# Substitutions in a nanobody against a pyrophosphatase

The target is a pyrophosphatase from Pseudomonadota.

Target sequence: MTLDEAADHCEQAWSSYAKRHGIRRDFNAFYLLKMQEELGELTRRYLEMTGGEYATKDGDALRKKFEGDCASVIGNALILARHFGVDITSKILEKFPAE

Starting nanobody, numbered sequentially along the chain: EVQLQESGGGLVQAGGSLRLSCAASGRTDDIRDMGWFRQAPGKEREFVAEIFLRIDVTYYADSVKGRFTISRDNAKNTVYLQMNSLKPEDTAVYYCAAISSSFSDFDYWGQGTQVTVSS

Backbone model:
């Protein structure tokens, strides 16, 4: 799966949700707010995994949730990029050049 | 587990108002969004309103926009649906729902509360 194919999947999931719920996608700040929410959740999950005795009790379940939170952050970033018309693949190559 | 309990339904005359409540209990820390759906006899369930609890963003179906307001109390475990200027076509069973994952289907549902608007 390429990055563009992943972005298509994420955008399709959001678009389908918005259609089912009658949501107009005209609140641009929403996408930034969702990024902050998802990043906060990922951070909270990491602290739970590394916070001592809790990690030994539910370690596998917390690891799976952490991996899901990583996917949520990336997926919402791809949705944000598509909403604002950003060619994220080209911008990644510019921002993180080889060598 | 999350449990959802609706209350506040009833019979009201057209033009009147009702306020529905939905109390969430159990493992509520994972709840991202809560919302309201409704189903009239012989029709498919339809979306009414949703609140993204962590960011306080609300969305409404076009058929209720300007008349209905979704809100929550300070405890974060209860959401409300204030229904004003009610019409006979608003008659339905109203369901509270909650979601724990971004943009997925709603995971948790209440048993429903009947709203009947007489002409």
């Amino acid at each position: 799966m390429t990055l563009d194919e992943a972005a298509d999947h994420c955008e399709q999931a959001w678009s389908s949700y918005a259609k089912r719920h009658g949501i107009r996608r005209d609140f641009n700040a929403f996408y930034l707010l969702k990024m902050q929410e998802e990043l906060g959740e990922l951070t909270r999950r990491y602290l739970e995994m590394t916070g001592g005795e809790y990690a030994t009790k539910d370690g596998d379940a917390l690891r799976k949730k952490f991996e899901g939170d990583c996917a949520s952050v990336i997926g919402n970033a791809l949705i944000l990029a598509r909403h604002f018309g950003v060619d994220i693949t080209s911008k990644i190559l510019e921002k993180f050049p080889a060598e | 587990e999350v449990q959802l309990q609706e209350s506040g339904g009833g019979l009201v005359q057209a033009g009147g108002s009702l306020r529905l409540s939905c109390a969430a209990s159990g493992r509520t820390d994972d709840i991202r969004d809560m919302g309201w759906f409704r189903q009239a006899p012989g029709k498919e369930r339809e979306f009414v309103a949703e609140i993204f609890l962590r960011i306080d963003v609300t969305y409404y179906a076009d058929s209720v926009k300007g008349r209905f307001t979704i809100s929550r109390d300070n405890a974060k475990n209860t959401v409300y649906l204030q229904m004003n200027s009610l019409k006979p076509e608003d008659t339905a069973v109203y369901y509270c729902a909650a979601i724990s994952s971004s943009f997925s289907d709603f995971d948790y549902w209440g048993q429903g509360t009947q709203v009947t608007v007489s002409s």

Every structure and every effect on binding here comes from a computational prediction of the interface, and none is measured.

## Step 1

Changing binder Ile55 to Ser and Phe106 to Pro reduces predicted binding. In the starting design, which serves as the reference, Ile55 in CDR2 rests against target Phe30, Leu33 and Lys34, while Phe106 in CDR3 lies against target His21. The variant cannot be placed reliably, so its contacts are unknown, but both substitutions remove nonpolar surface, a plausible cost.

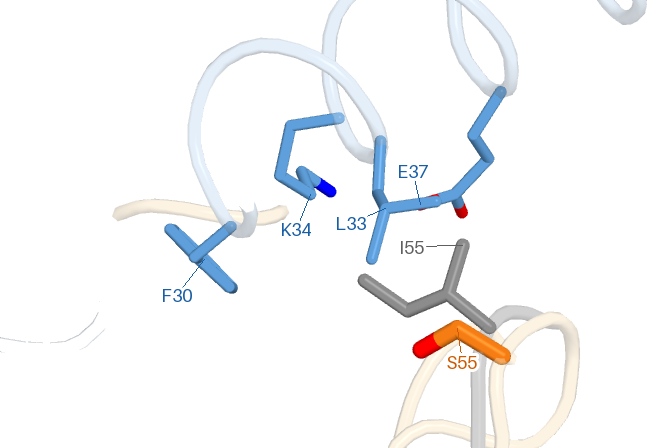
Ile55 to Ser, overlaid on the reference pose near target Phe30, Leu33 and Lys34, with the old side chain gray, the new one orange and target residues blue. The close-ups each come from a single predicted structure, whose polar contacts are dashed; a bond that most other predictions lack is treated as absent in the text.

## Step 2

With Phe52 to Ala and Ser102 to Tyr, the nanobody is predicted to bind more weakly. In the reference, Phe52 contacts target Phe30, and Ser102 hydrogen bonds to target Lys34 and Glu38. No dependable pose emerges. Alanine removes an aromatic ring, while tyrosine may crowd a small polar site.

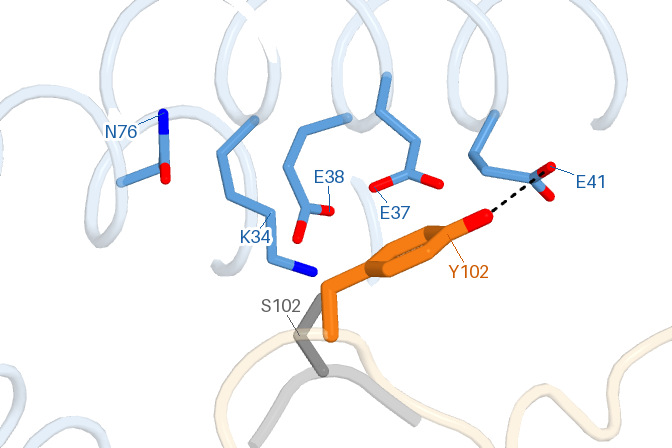
Ser102 to Tyr beside target Lys34, Glu37 and Glu38.

## Step 3

The calculation disfavors binder Arg32 to Ile combined with Ser104 to Arg. Arg32 in CDR1 forms salt bridges with target Glu37 and Glu41, whereas Ser104 only grazes target Tyr17 and Arg20. The new arrangement is uncertain, but isoleucine cannot keep those bridges, and the added arginine might repel target Arg20.

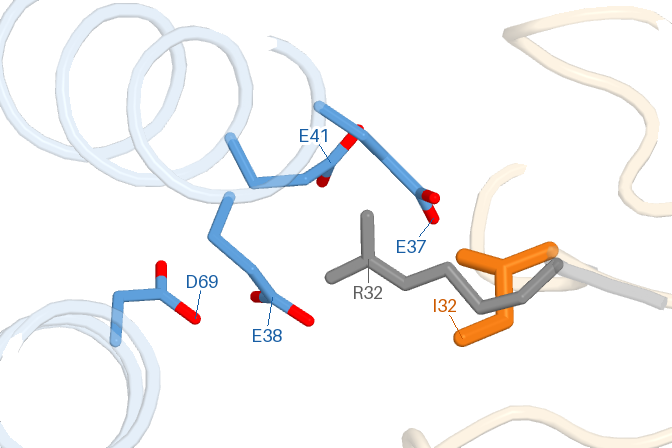
Arg32 to Ile near target Glu37, Glu38 and Glu41.

## Step 4

Binder Asp30 to Ser and Val57 to Tyr give a predicted loss. Asp30 pairs with target Lys65, although it also sits near the like-charged target Glu41. Val57 fits against target Phe27 and Phe30. Without a trustworthy model of the variant, the missing charge and an oversized ring are both possible causes.

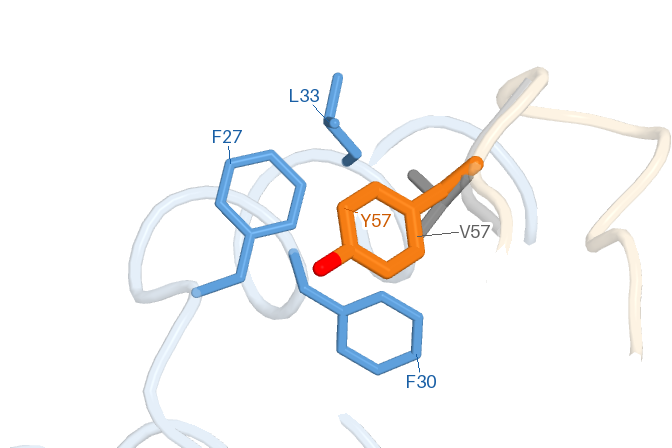
Val57 to Tyr, overlaid on the reference pose, with target Phe27, Phe30 and Leu33.

## Step 5

Changing binder Asp33 to Asn and Phe103 to Leu improves predicted binding, and this variant becomes the reference. Asp33 hardly reaches target Tyr17, but Asn33 hydrogen bonds to it. Phe103 contacts target Trp14, Tyr17, Phe30, Lys34 and Ile79, of which the smaller leucine keeps Trp14 and Tyr17. Binder Ile55 also loses touch with target Lys34.

A neutral amide is generally easier to bury than a carboxylate, which may offset the thinner packing, though neither substitution is tested alone.

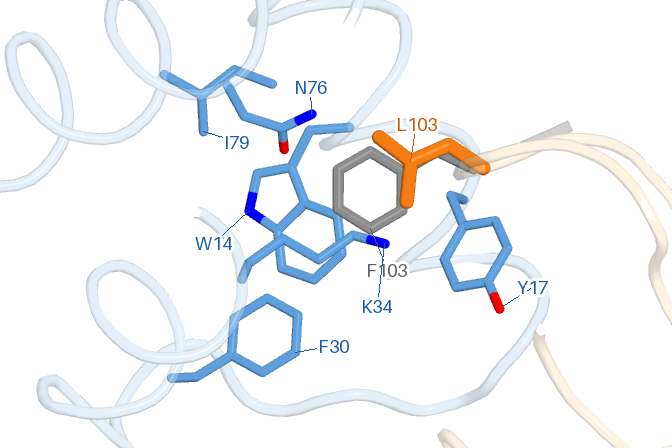
Phe103 to Leu among target Trp14, Tyr17, Phe30, Lys34 and Ile79.

## Step 6

Binder Phe52 to Ser and Asp105 to Ser bring a large predicted loss. In the reference, Phe52 lies against target Tyr17 and Phe30, and Asp105 forms a salt bridge with target Arg20. The variant has no reliable placement, and serine offers neither the ring nor the charge behind those contacts.

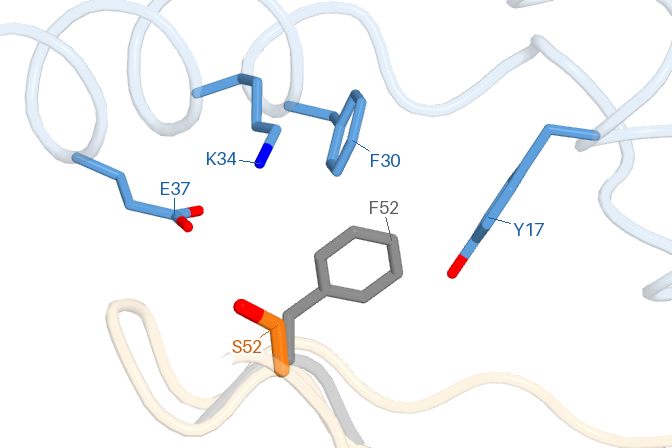
Phe52 to Ser, overlaid on the reference pose, with target Tyr17, Phe30 and Lys34.

## Step 7

After Arg32 to Lys and Ile55 to Asn, the nanobody is predicted to bind far more weakly. In the reference, Arg32 bridges to target Glu37 and Glu38 near the positive target Lys34, and Ile55 covers target Phe30 and Leu33. The new contacts are unresolved. Lysine keeps the charge but lacks arginine's hydrogen bonding geometry, and polar asparagine probably suits the hydrophobic patch poorly.

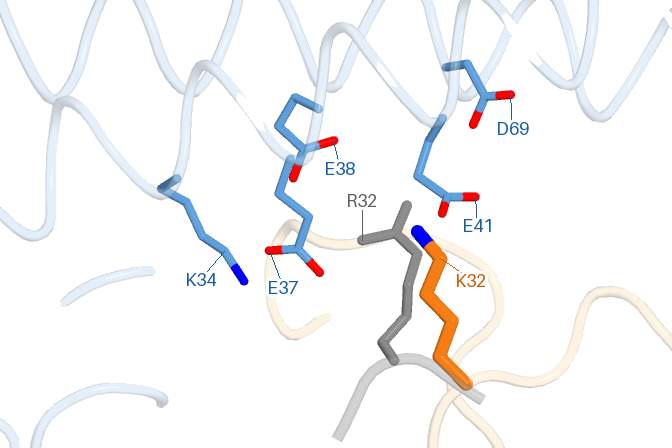
Arg32 to Lys near target Lys34, Glu37 and Glu38.

## Step 8

Binder Glu50 to Tyr with Arg54 to Lys is strongly disfavored by the calculation. Glu50 hydrogen bonds to target Tyr17 and His21, while Arg54 leans on target Glu37 and pairs with target Glu41. The variant's position is uncertain. A bulky tyrosine could disrupt the hydrogen bonds, but this step alone cannot separate the substitutions.

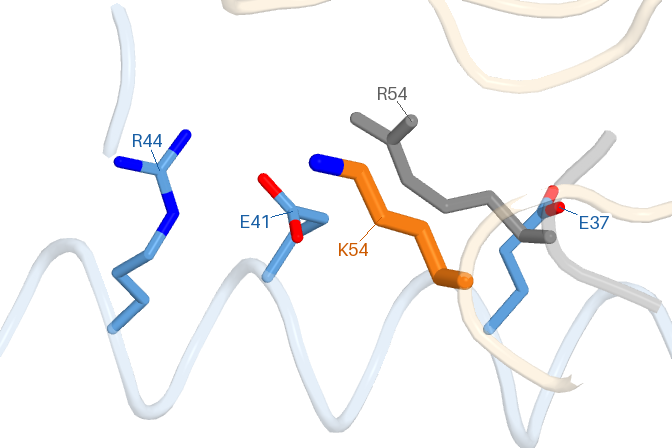
Arg54 to Lys beside target Glu37, Glu41 and Arg44.

## Step 9

With binder Ile55 to Val and Ser102 to Glu, predicted binding is reduced. The pose shifts, and position 55 leaves target Phe30 and Leu33 for target Gln36. Position 102 trades a hydrogen bond to target Glu38 for a salt bridge with target Lys65.

Binder Phe37 now reaches target Ile23, and binder Phe52 and Val57 reach target Leu33. However, binder Asn33 and Glu50 lose their hydrogen bonds to target Tyr17, and binder Phe47 leaves target His21. These losses appear to outweigh the new contacts.

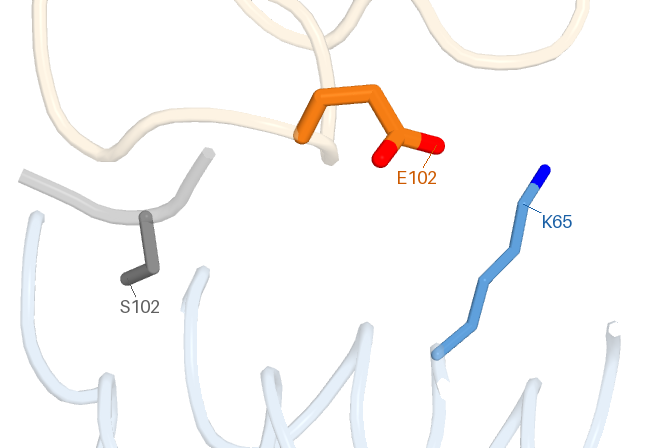
Ser102 to Glu near target Lys65, with the old binder overlaid on the new pose.

## Step 10

Binder Arg54 to Lys and Ser100 to Glu give a predicted gain, and both enter the reference. Like arginine, Lys54 touches target Glu37, pairs with target Glu41 and sits near the like-charged target Arg44. Position 100 makes no consistent target contact before or after, so the contacts do not explain the result.

Since Lys54 is tolerated here, Glu50 to Tyr is the likelier cause of the loss in step 8.

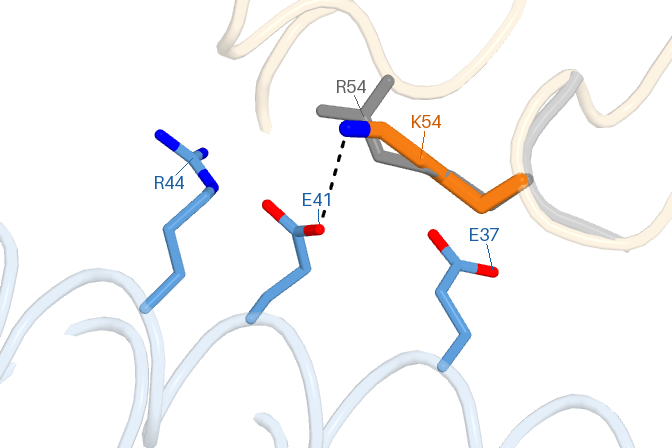
Arg54 to Lys with target Glu37, Glu41 and Arg44.

## Step 11

Changing binder Phe52 to Thr and Tyr59 to Leu greatly reduces predicted binding. In the reference, Phe52 meets target Tyr17 and Phe30, and Tyr59 meets target Ile23. The calculation settles on no clear pose, perhaps because the smaller side chains cannot cover the surface that these CDR2 rings do.

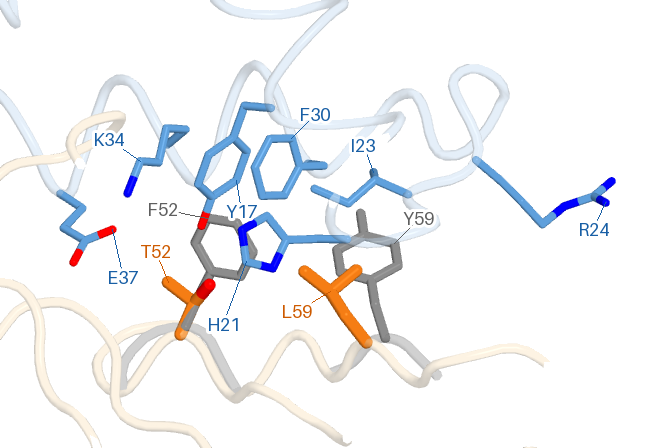
Tyr59 to Leu and Phe52 to Thr near target Tyr17, Ile23 and Phe30.

## Step 12

Binder Ile55 to Tyr and Ser104 to Met produce a large predicted loss. Ile55 sits against target Phe30 and Leu33, while Ser104 just brushes target Tyr17 and Arg20. Both replacements are larger, so crowding is a reasonable guess, though no dependable structure confirms it.

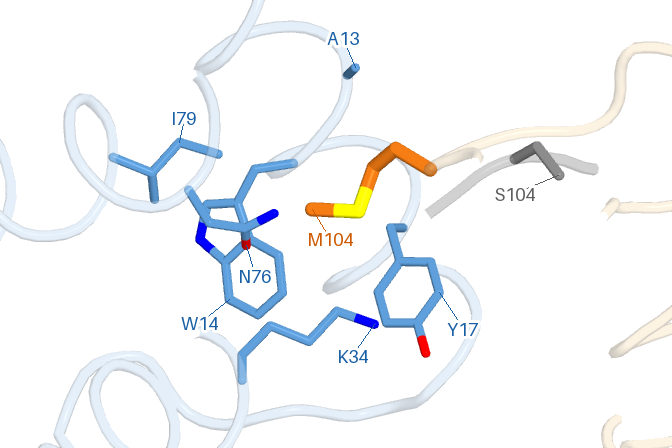
Ser104 to Met near target Ala13, Trp14 and Tyr17.

## Step 13

With Arg32 to Ser and Leu103 to Tyr, the nanobody is predicted to bind more tightly and becomes the reference. Tyr103 keeps leucine's contacts with target Trp14 and Tyr17, adds target Ala13, Lys34, Asn76 and Ile79, and hydrogen bonds to that asparagine. A ring tipped with a hydroxyl seems well suited to this largely nonpolar pocket with a polar partner inside.

Ser32 only skims target Glu37. It gives up arginine's salt bridges to target Glu37, Glu38, Glu41 and Asp69, but also removes a positive charge beside target Lys34.

Elsewhere, binder Glu100 pairs with target Lys65, binder Ser101 replaces Ser102 in bonding to target Glu38, and binder Phe106 replaces Ile99 against target Tyr17. Binder Asp62 loses its bridge to target Arg24. Neither substitution can take sole credit, but the Arg32 salt bridges appear dispensable in this setting.

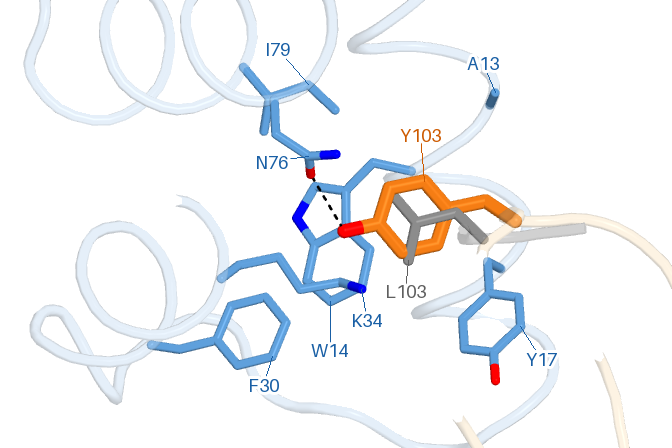
Leu103 to Tyr among target Ala13, Trp14, Tyr17, Asn76 and Ile79.

## Step 14

Binder Phe52 to Lys and Tyr103 to Ile sharply reduce predicted binding. Phe52 rests on target Phe30 and Lys34 in the reference, so a lysine there could face repulsion. Isoleucine cannot reproduce the hydrogen bond from Tyr103 to target Asn76 and probably fills less of the pocket. Both explanations are tentative because the variant cannot be positioned reliably.

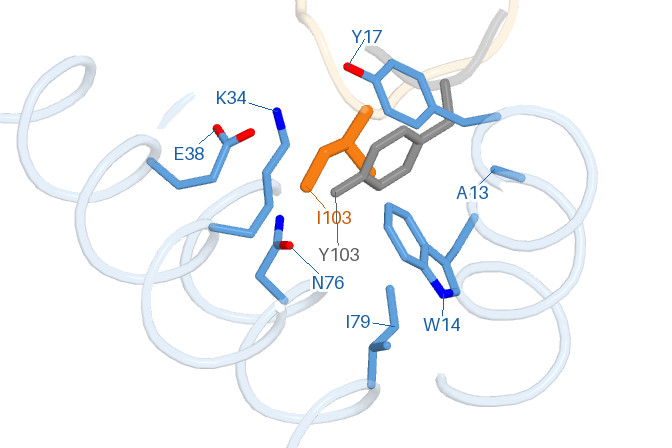
Tyr103 to Ile among target Trp14, Tyr17, Asn76 and Ile79.

## Step 15

Binder Ser102 to Arg with Phe106 to His is disfavored by the calculation. Ser102 makes only glancing contact with target Tyr17, whereas Arg102 forms a salt bridge with target Glu38, close to the positive target Lys34. His106 does not hold phenylalanine's contacts with target Tyr17 and His21.

Binder Glu100, Ser101 and Tyr103 also lose their respective contacts with target Lys65, Glu38 and Ala13. As in step 9, a new salt bridge seems not to repay what is lost.

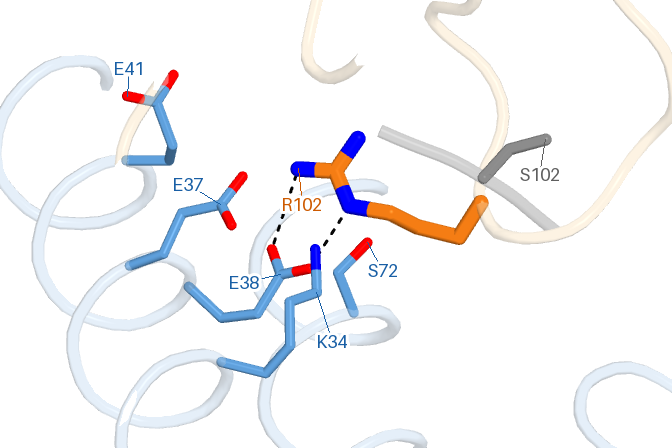
Ser102 to Arg beside target Lys34, Glu37 and Glu38.

## Step 16

After Phe52 to Met and Ser101 to Gly, the nanobody is predicted to bind much more weakly. In the reference, Phe52 contacts target Phe30 and Lys34, and Ser101 hydrogen bonds to target Glu38. The new pose is unclear. Methionine is hydrophobic but lacks a flat ring, while glycine removes the hydroxyl and may loosen CDR3.

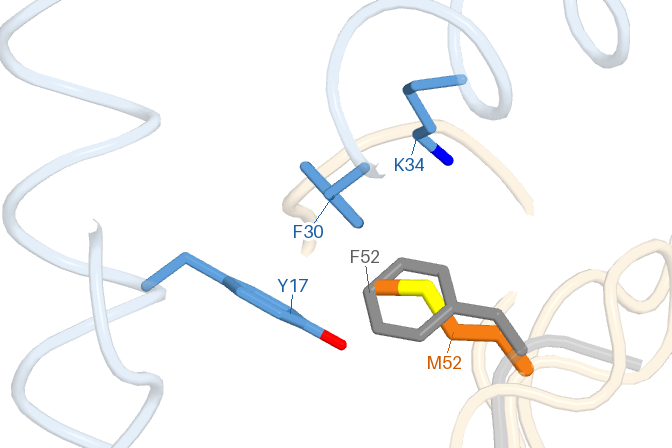
Phe52 to Met near target Tyr17, Phe30 and Lys34.

## Step 17

Binder Asp30 to Glu and Ile55 to Tyr lead to a large predicted loss. Asp30 bridges to target Arg44, Arg45 and Lys65 in the reference, and Ile55 still covers target Phe30 and Leu33. No reliable pose is found. The longer acid may misplace its charge, but Tyr55 also accompanies the large loss in step 12, suggesting that the ring fits poorly.

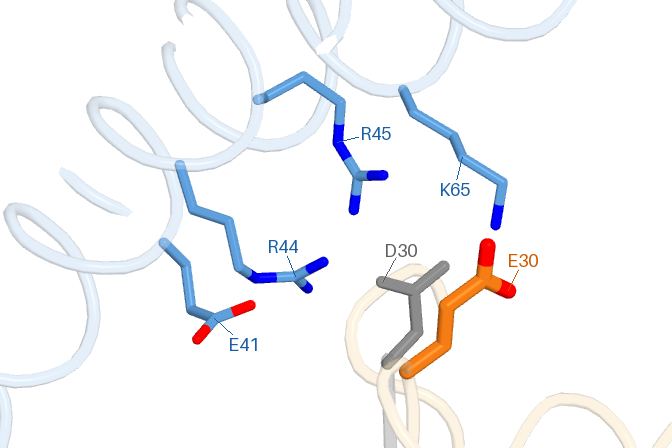
Asp30 to Glu, overlaid on the reference pose, with target Arg44, Arg45 and Lys65.

## What the predictions favor

The best design is the one from step 13, carrying Arg32 to Ser, Asp33 to Asn, Arg54 to Lys, Ser100 to Glu and Phe103 to Tyr. Its predicted binding is greatly improved over the start, and confidence in its modelled interface is moderate.

Final sequence: EVQLQESGGGLVQAGGSLRLSCAASGRTDDISNMGWFRQAPGKEREFVAEIFLKIDVTYYADSVKGRFTISRDNAKNTVYLQMNSLKPEDTAVYYCAAIESSYSDFDYWGQGTQVTVSS

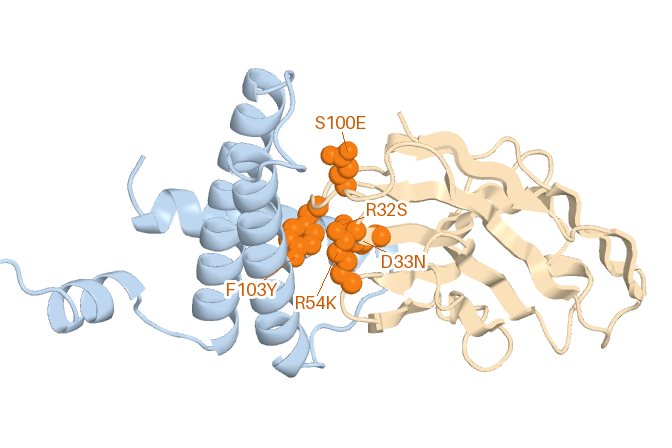
The final complex, with the target pale blue, the binder pale orange and side chains that differ from the start as orange spheres.

The predictions favor a binder that surrounds target Tyr17 and His21 with hydrogen bonding groups (binder Asn33 and Glu50) and aromatic rings (binder Phe47 and Phe106). At binder position 103, tyrosine suits the pocket around target Trp14 and Asn76, although leucine is tolerated. The hydrophobic surface from target Ile23 to Leu33 is best matched by binder Phe52 and Tyr59 alongside the branched Ile55 and Val57.

Around this core, the favored design pairs binder Asp30 with target Arg44, Arg45 and Lys65. Binder Lys54, Glu100 and Asp105 meet opposite charges at target Glu41, Lys65 and Arg20, respectively, and binder Ser101 offers a hydrogen bond to target Glu38.

The calculation disfavors every variant that replaces binder Phe52, Ile55 or Phe106, or enlarges Ser102 or Ser104, although each such change comes with a second substitution. It also argues against adding a salt bridge at the expense of the contacts around target Tyr17 and His21.